The target is the XkdN-like protein from Lactobacillaceae.

Target sequence: MTTSIEAFLAPNVTPIENAEVNFDRFKAPFIVKPLSQAEAETIRKANMKREKNKLGGTTAQLNQNGYVDGLILAAVVQPDLNNADLQKSYGTPGKPLDTLRAMLLAGEYAELGNQVQKVSGFDEEEDVDEVAEDVKN

Starting binder sequence: SLVVIIPLDIPADGKVIVRLKDGMLTATVIGNDDLDIDAVIWGGRLRITIFFKDDPAKRATLTLPWKNKKEGEIEIELKRKDDKTAEARIRN

Predicted complex (target, then binder):
């Protein structure tokens, strides 16, 4: 067995740590976990469909909001969004995603999504402004 | 109004329209029945993958910045250049 394959075995790979997300309105942090490619792909497929269009091509439709919501819901490990008391306190029994969306201000929800992206390996340092400046200039 | 030209490693003609409206991201290939398409917005970028239906390993990925968070449309014209490549002309 070569040393190179040993480096990729699951027990020998350093796990990526969860991220804490602090919002001033809450006395404890939100905690989000990294999402694997396999997890993200499952959520994407659940929000996608394909159809033939009448001009002979293919149309792929992604419920982009459902995809992003699904990723965020899958990543949140604290609070426990399945907790019945939490859900009732926001008037959303049985609905963990609706509970999360009711808990947070729009800007807080957007920031939670940004942190899920970051912990999952989407690097915010890739500077969209640098690419856009090449086009503008 | 701006036209950006990007080479792609896919030997295909066609027209691609990607639209985000009301939370739905729609990616359509027109003028080439051999092609299929996927698109996703994540991390502030629109990633478009164009591939052959009967050989999905023959594929190209185009990554573009996404300035419009709620709505937008991008048109891409594919012009085959040779047996391996095309040019993508991008208009938004």
């Amino acid at each position: 067995m070569t040393t190179s394959i040993e480096a990729f075995l699951a027990p020998n790979v350093t796990p990526i740590e969860n991220a804490e997300v602090n919002f001033d309105r809450f006395k404890a942090p939100f905690i989000v976990k990294p999402l694997s490619q396999a997890e993200a792909e499952t959520i994407r497929k659940a929000n996608m469909k394909r159809e033939k269009n009448k001009l002979g091509g293919t149309t792929a439709q992604l419920n982009q909001n459902g995809y992003v919501d699904g990723l965020i819901l899958a990543a949140v490990v604290q609070p426990d969004l399945n907790n019945a008391d939490l859900q009732k306190s926001y008037g959303t029994p049985g609905k963990p995603l609706d509970t999360l969306r009711a808990m947070l201000l729009a800007g807080e929800y957007a920031e939670l999504g940004n942190q899920v992206q970051k912990v999952s390996g989407f690097d915010e340092e890739e500077d969209v402004d640098e690419v856009a400046e090449d086009v503008k200039n | 109004s701006l036209v950006v030209i990007i080479p792609l490693d896919i030997p295909a003609d066609g027209k691609v329209i990607v639209r985000l409206k009301d939370g739905m991201l729609t990616a359509t290939v027109i003028g080439n029945d051999d092609l299929d398409i996927d698109a996703v917005i994540w991390g502030g970028r629109l990633r478009i993958t164009i591939f052959f239906k009967d050989d999905p390993a023959k594929r190209a990925t185009l990554t573009l910045p996404w300035k419009n968070k709620k709505e937008g449309e991008i048109e891409i014209e594919l012009k085959r250049k040779d047996d391996k490549t095309a040019e993508a002309r991008i208009r938004n």

All structures and effects described here are model predictions, and none has been tested by experiment.

## Binder positions 24 and 28

The mutant M24N/T28S is predicted to destabilize the complex relative to the starting design. Both sites lie in the binder's third strand, which pairs with a target strand. Met24 packs against target Leu62 and Asn63, whereas the shorter, polar Asn24 touches Gln61 instead. Ser28 preserves the hydrogen bond to target Thr59, so lost methionine packing is the likelier cause, although binder Val29 also loses a hydrogen bond to target Asn53.

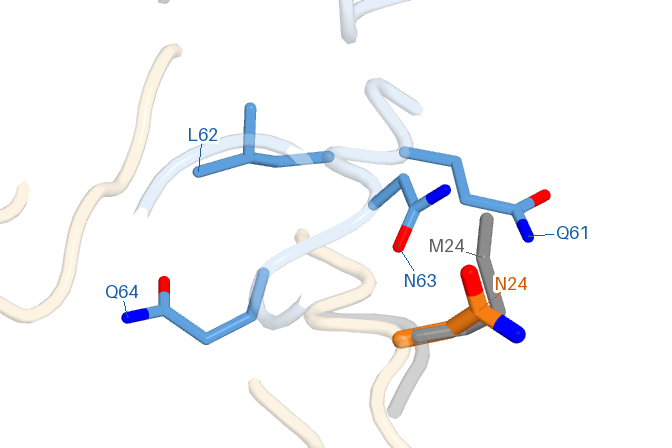
M24N near target Gln61, Leu62, Asn63 and Gln64, with the old side chain gray, the new one orange and target residues blue. Throughout, dashed lines are the polar contacts of just the one model drawn; the description keeps to bonds found in a majority of the models.

## Positions 31 and 40

Together, G31T and V40W are predicted to stabilize the complex, and this mutant becomes the best design so far. Loop residue 31 makes no lasting target contact in either form. In the fourth strand, Val40 lies against target Leu62 and Tyr67; Trp40 keeps Tyr67 and exchanges Leu62 for Arg44. An indole ring suits both aromatic and arginine neighbors, which may explain the gain.

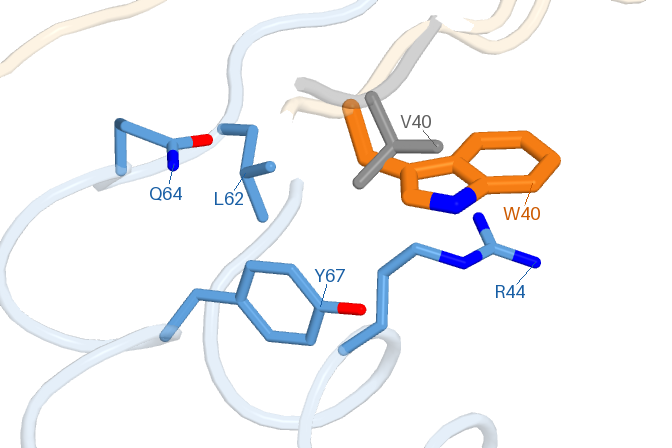
V40W with target Arg44, Leu62, Gln64 and Tyr67.

## Positions 39 and 41

A39V with I41A is predicted to destabilize the complex strongly. Val39, like the alanine it replaces, only grazes the target. Ala41 retains the backbone hydrogen bond to target Gln64 but lacks the isoleucine's packing against it, and binder Leu20 loses that contact too. Leaving Gln64 less covered is a plausible cost.

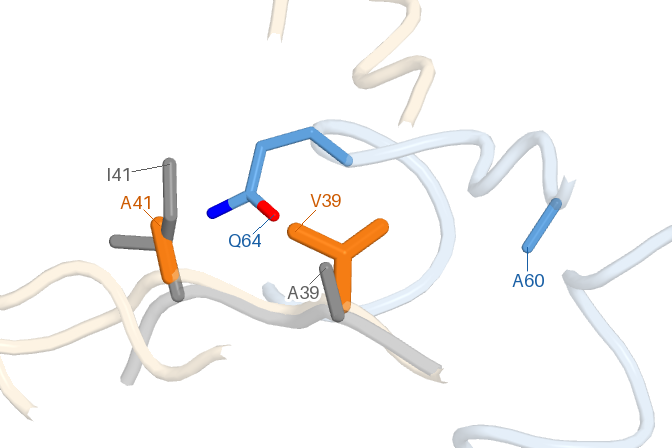
I41A and A39V with target Ala60 and Gln64.

## Positions 9, 26, 38 and 41

A large destabilization is predicted for D9Q/T26R/D38R/I41K. Binder Asp38, in the fourth strand, forms salt bridges with target Arg44 and Arg50; Arg38 removes them and places a positive charge beside Arg44. Lys41 stops packing on target Gln64, and loop residue 9 stays out of contact. Arg26 gains a salt bridge to target Glu51, apparently too little to compensate.

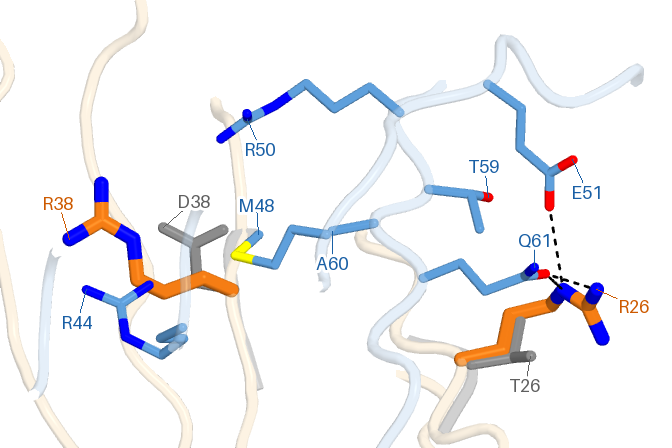
T26R and D38R with target residues including Arg44, Arg50 and Glu51.

## Positions 6 and 23

The pair I6V and G23L is predicted to destabilize the complex greatly. Val6 gives up a marginal contact with target Val131. In the loop before the third strand, the backbone of binder Gly23 hydrogen-bonds to target Gln64 and Asn65. Leu23 packs on Asn65 but no longer bonds to it, perhaps because this loop needs a conformation most accessible to glycine.

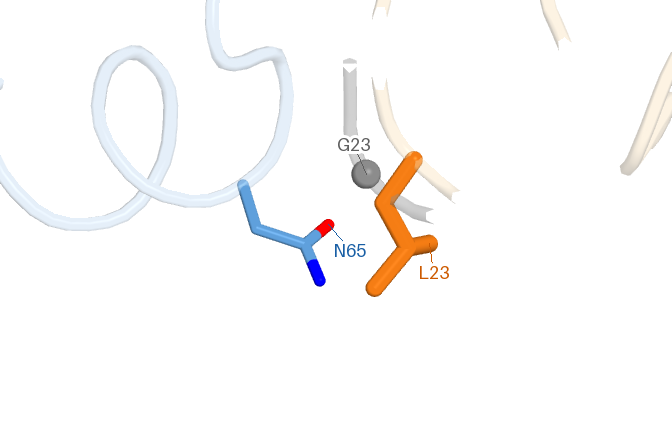
G23L beside target Asn65.

## Positions 10 and 38

Combining I10A with D38P is predicted to destabilize the complex severely. Loop residue 10 has no steady target contact before or after. Pro38 touches target Met48 but cannot replace the salt bridges to Arg44 and Arg50, and binder Ile37 loses its backbone hydrogen bond to Arg50. Proline probably also fits poorly in a strand.

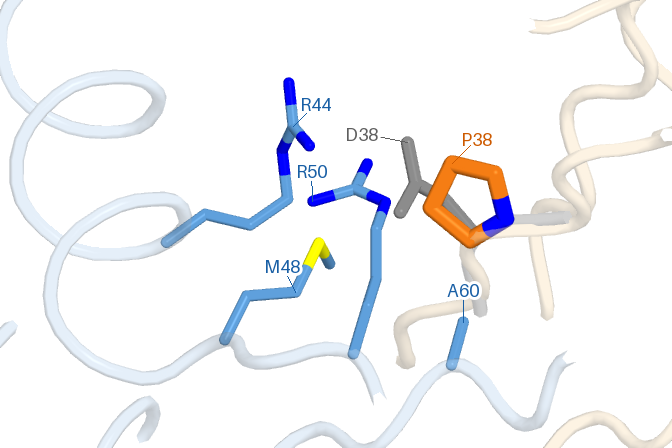
D38P with target Arg44, Met48, Arg50 and Ala60.

## Positions 38 and 40

For D38W/W40I, the prediction is a much less stable complex. Trp38 packs against target Arg44, Met48 and Tyr67, while Ile40 contacts Leu62 and Tyr67, as the original valine did. The salt bridges of Asp38 disappear, as does the bond from binder Gly23 to target Asn65. Nonpolar bulk seems a poor substitute for a carboxylate between arginines.

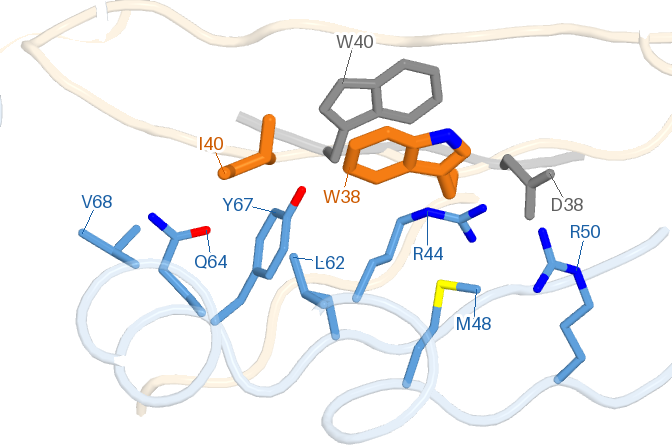
D38W and W40I with target residues including Arg44, Met48, Arg50, Leu62 and Tyr67.

## Positions 28 and 45

T28Q and R45N are predicted to leave stability essentially unchanged, and neither is carried forward. Gln28 packs on target Thr59 instead of hydrogen-bonding to it. In the fifth strand, Arg45 rests against target Glu125, whereas Asn45 merely brushes Val128. Neither original contact appears essential in this design.

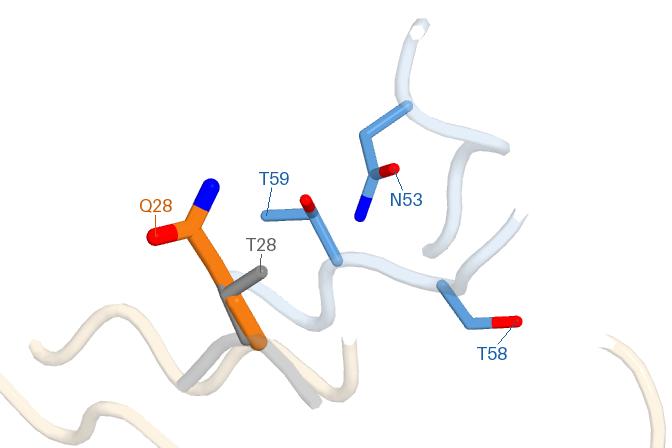
T28Q with target Asn53, Thr58 and Thr59.

## Positions 42 and 43

The mutant W42L/G43A is predicted to stabilize the complex and becomes the best design so far. Leu42, at the end of the fourth strand, keeps the tryptophan's contacts with target Tyr67, Leu71, Gln117 and Phe122, giving up Val68 and Val116. In the following loop, Gly43 only skims the target, but Ala43 packs on Phe122 and Asp123 and makes a backbone hydrogen bond to Gln117. The smaller leucine may let this loop settle closer, though the two effects cannot be separated.

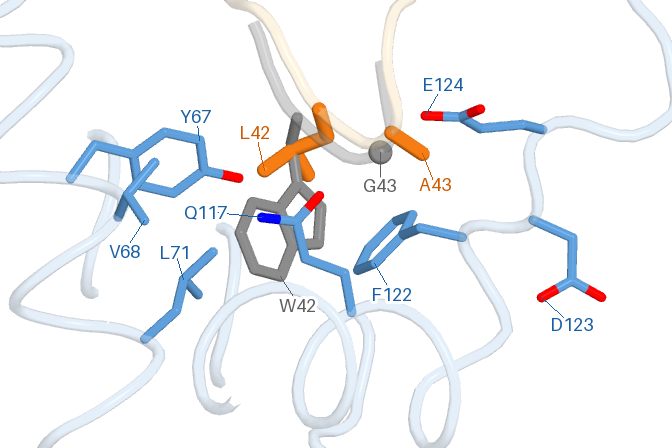
W42L and G43A with target residues including Tyr67, Leu71, Gln117, Phe122 and Asp123.

## Positions 31 and 67

No appreciable change in stability is predicted for T31G/K67N, which is not retained. Both binder residues lie in loops: residue 31 remains out of contact, and Asn67 loses only the lysine's faint touch on target Glu124. That Gly31 is tolerated hints that the earlier gain came from V40W.

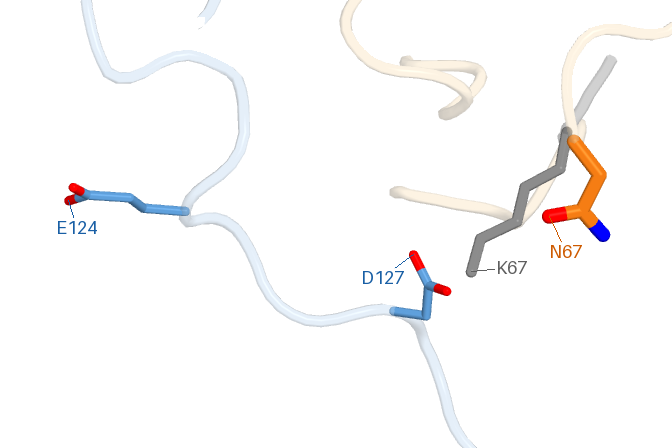
K67N near target Glu124 and Asp127.

## Positions 4, 31, 40 and 63

V4Y, T31G, W40V and T63V are jointly predicted to stabilize the complex, giving a new best design so far. In the first strand, Tyr4 trades the valine's contact with target Val135 for packing on Val128 and Asp129 and a hydrogen bond to Asp129. In the sixth strand, Val63 packs on target Glu125 and Asp127 and pairs its backbone with Val128, where Thr63 had no steady contact. Binder Arg45 also gains contacts with this acidic segment.

Gly31 and Val40 restore the starting residues, with Val40 back against target Leu62 and Tyr67. The gain therefore probably arises from positions 4 and 63.

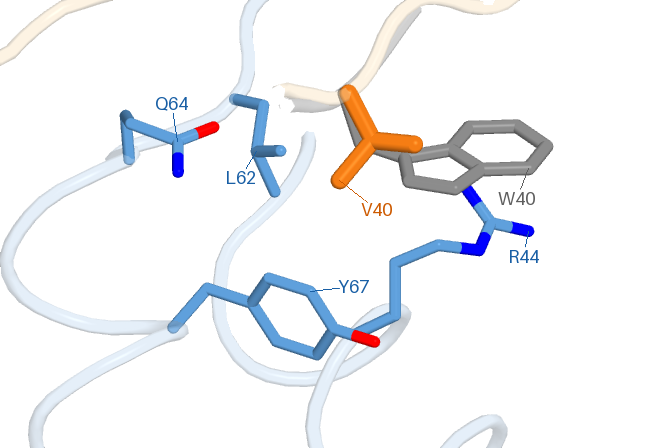
W40V with target Arg44, Leu62, Gln64 and Tyr67.

## Positions 24, 28, 41 and 63

M24I/T28Q/I41L/V63W is predicted to destabilize the complex markedly. Trp63 loses the valine's contacts with target Glu125, Asp127 and Val128, and binder Arg45 lets go of Glu125, suggesting that the ring is too large here. The other changes look milder: Ile24 exchanges target Leu62 for Gln61, Gln28 forgoes the hydrogen bond to Thr59, and Leu41 still packs on Gln64.

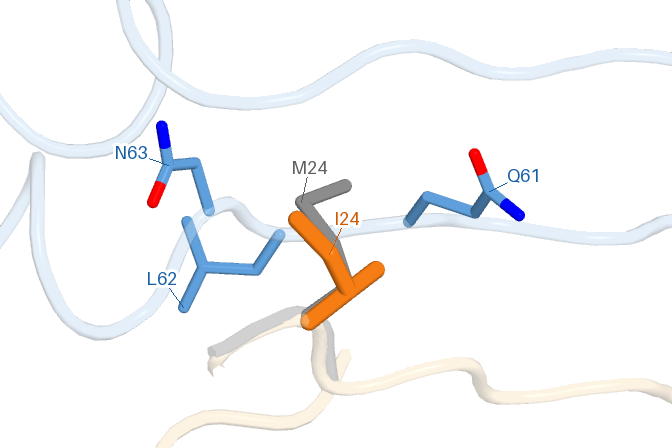
M24I with target Gln61, Leu62 and Asn63.

## Positions 47 and 62

With R47Y and L62I, the complex is predicted to be far less stable. Binder Arg47, in the fifth strand, forms a salt bridge with target Glu125, while Tyr47 makes no steady contact. Binder Ile62 loses the leucine's light touch on target Val128. The binder also shifts on the target, possibly because the charge pair helped hold it in place.

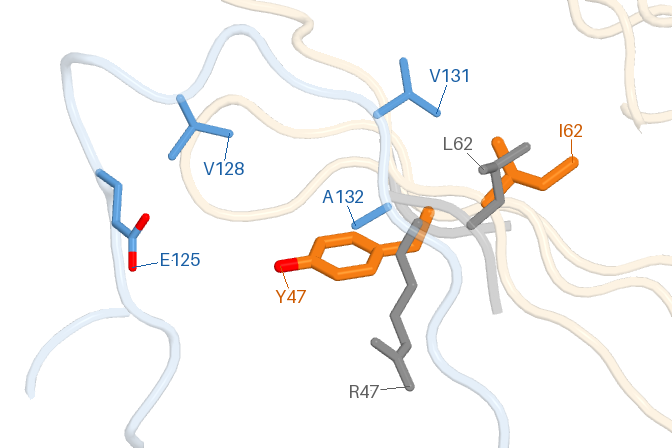
R47Y and L62I with target Glu125, Val128, Val131 and Ala132.

## Positions 33, 38, 41 and 45

The combination D33L/D38L/I41F/R45A is predicted to destabilize the complex substantially. Leu38 replaces salt bridges with packing on target Arg44 and Met48. Ala45 loses the arginine's salt bridge to target Glu130, hydrogen bond to the Glu125 backbone and packing on Asp127. Phe41 does not pack on target Gln64, and binder Tyr4 loses its hold on Val128 and Asp129. Loop residue Leu33 gains packing on target Gly56, but the lost charge pairs probably dominate.

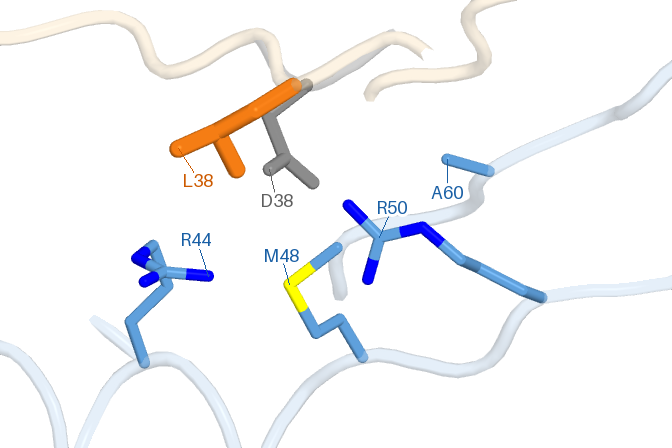
D38L with target Arg44, Met48, Arg50 and Ala60.

## Positions 20, 30, 35 and 45

Strong destabilization is predicted when L20E, I30V, L35Q and R45M are combined. Glu20, in the second strand, abandons the leucine's packing on target Gln64, and the shorter Val30 scarcely reaches target Leu55. Residue 35 remains peripheral. Met45 still lies against target Glu125 but loses the salt bridge to Glu130, which suggests that chain length cannot stand in for charge.

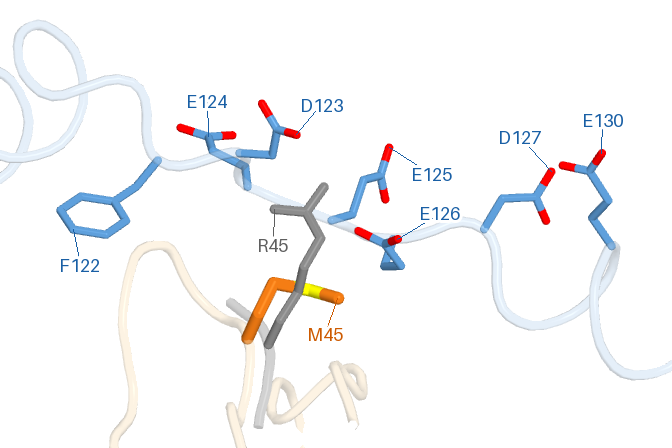
R45M with target residues including Glu125, Asp127 and Glu130.

## Positions 25 and 42

L25K with L42F is predicted to destabilize the complex greatly, and no reliable binding arrangement emerges. Binder Leu25 pairs its backbone with target Leu62, and Leu42 packs on target Tyr67, Gln117 and Phe122. Since tryptophan was accommodated at 42, the charge introduced at 25 is the likelier problem, but the new contacts cannot be judged.

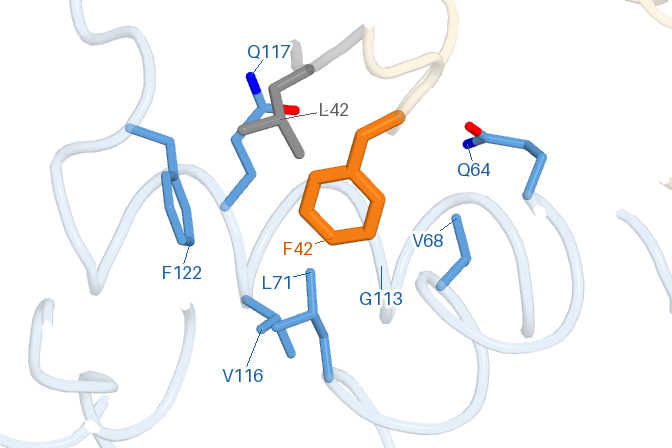
L42F with target residues including Val68, Leu71, Gln117 and Phe122.

## Positions 30, 35, 38 and 45

The mutant I30Q/L35R/D38P/R45W is predicted to destabilize the complex severely, and its placement on the target is uncertain. It replaces Ile30, which packs on target Leu55, the peripheral Leu35, and the charged Asp38 and Arg45. Losing salt bridges to both the basic and the acidic patch is a plausible cause.

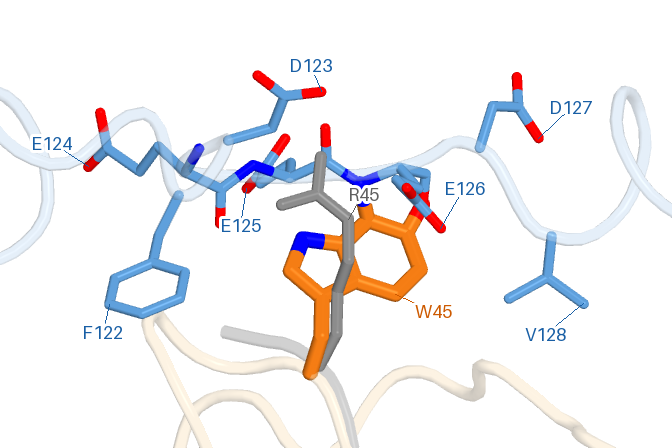
R45W with target residues including Glu125, Asp127 and Val128.

## Positions 41 and 64

I41V and L64G are predicted to destabilize the complex. Val41 keeps the backbone hydrogen bond to target Gln64 but no longer packs against it. In the binder's sixth strand, Gly64 loses the leucine's contact with target Val128 and may loosen the strand. Nearby, binder Tyr4 loses its hydrogen bond to target Asp129, and Arg45 switches its salt bridge from Glu130 to Asp127.

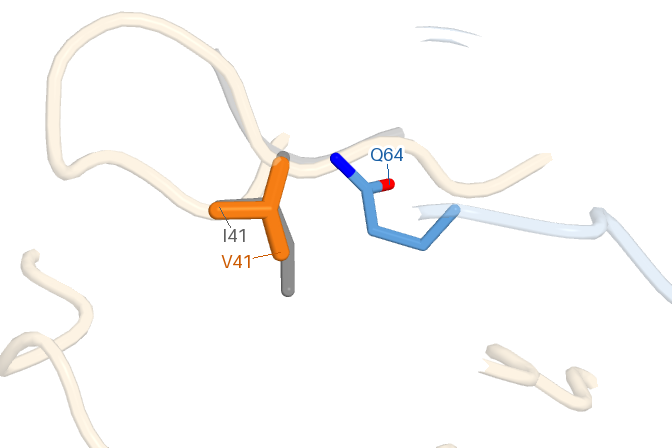
I41V beside target Gln64.

## What the predictions favor

The best design overall carries V4Y, W42L, G43A and T63V. It is predicted to form a far more stable complex than the starting design, with a confidently modelled interface.

Final binder sequence: SLVYIIPLDIPADGKVIVRLKDGMLTATVIGNDDLDIDAVILAGRLRITIFFKDDPAKRATLVLPWKNKKEGEIEIELKRKDDKTAEARIRN

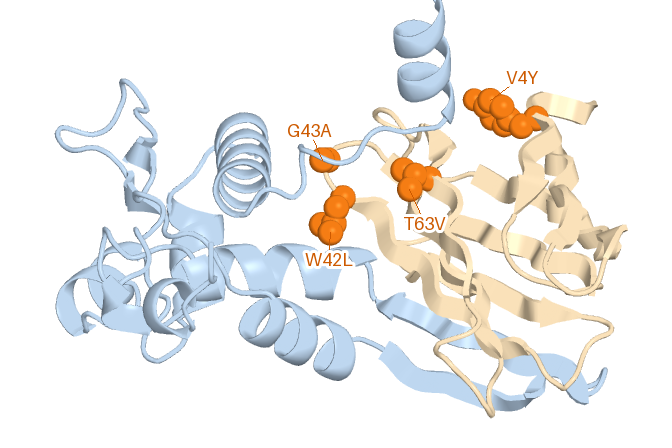
The final complex, with the target pale blue, the binder pale orange and side chains that differ from the start as orange spheres.

The predictions favor backbone pairing of binder residues 23 to 29 with target Thr58 to Asn65, supported by glycine at 23 and nonpolar Met24, Leu25 and Ile30. Binder Leu20 and Ile41 cover target Gln64. Valine or tryptophan at 40 can meet target Tyr67, while Leu42 followed by Ala43 suits the surface around target Gln117 and Phe122.

Charge should be complementary: binder Asp36 and Asp38 face the basic patch of target Arg44 and Arg50, and binder Arg45 and Arg47 face target Glu125 and Glu130. Around target Val128, the favored binder residues are Tyr4, Ile6, a compact Val63 and Leu64.

The changes to avoid are replacing Asp38 or Ile41, removing the arginines once they engage the acidic segment, placing charge at 20 or 25, adding bulk at 23 or 63, and putting glycine at 64. Because these mutations always came in combination, each preference is an inference, best supported where it recurs, as at 38 and 41.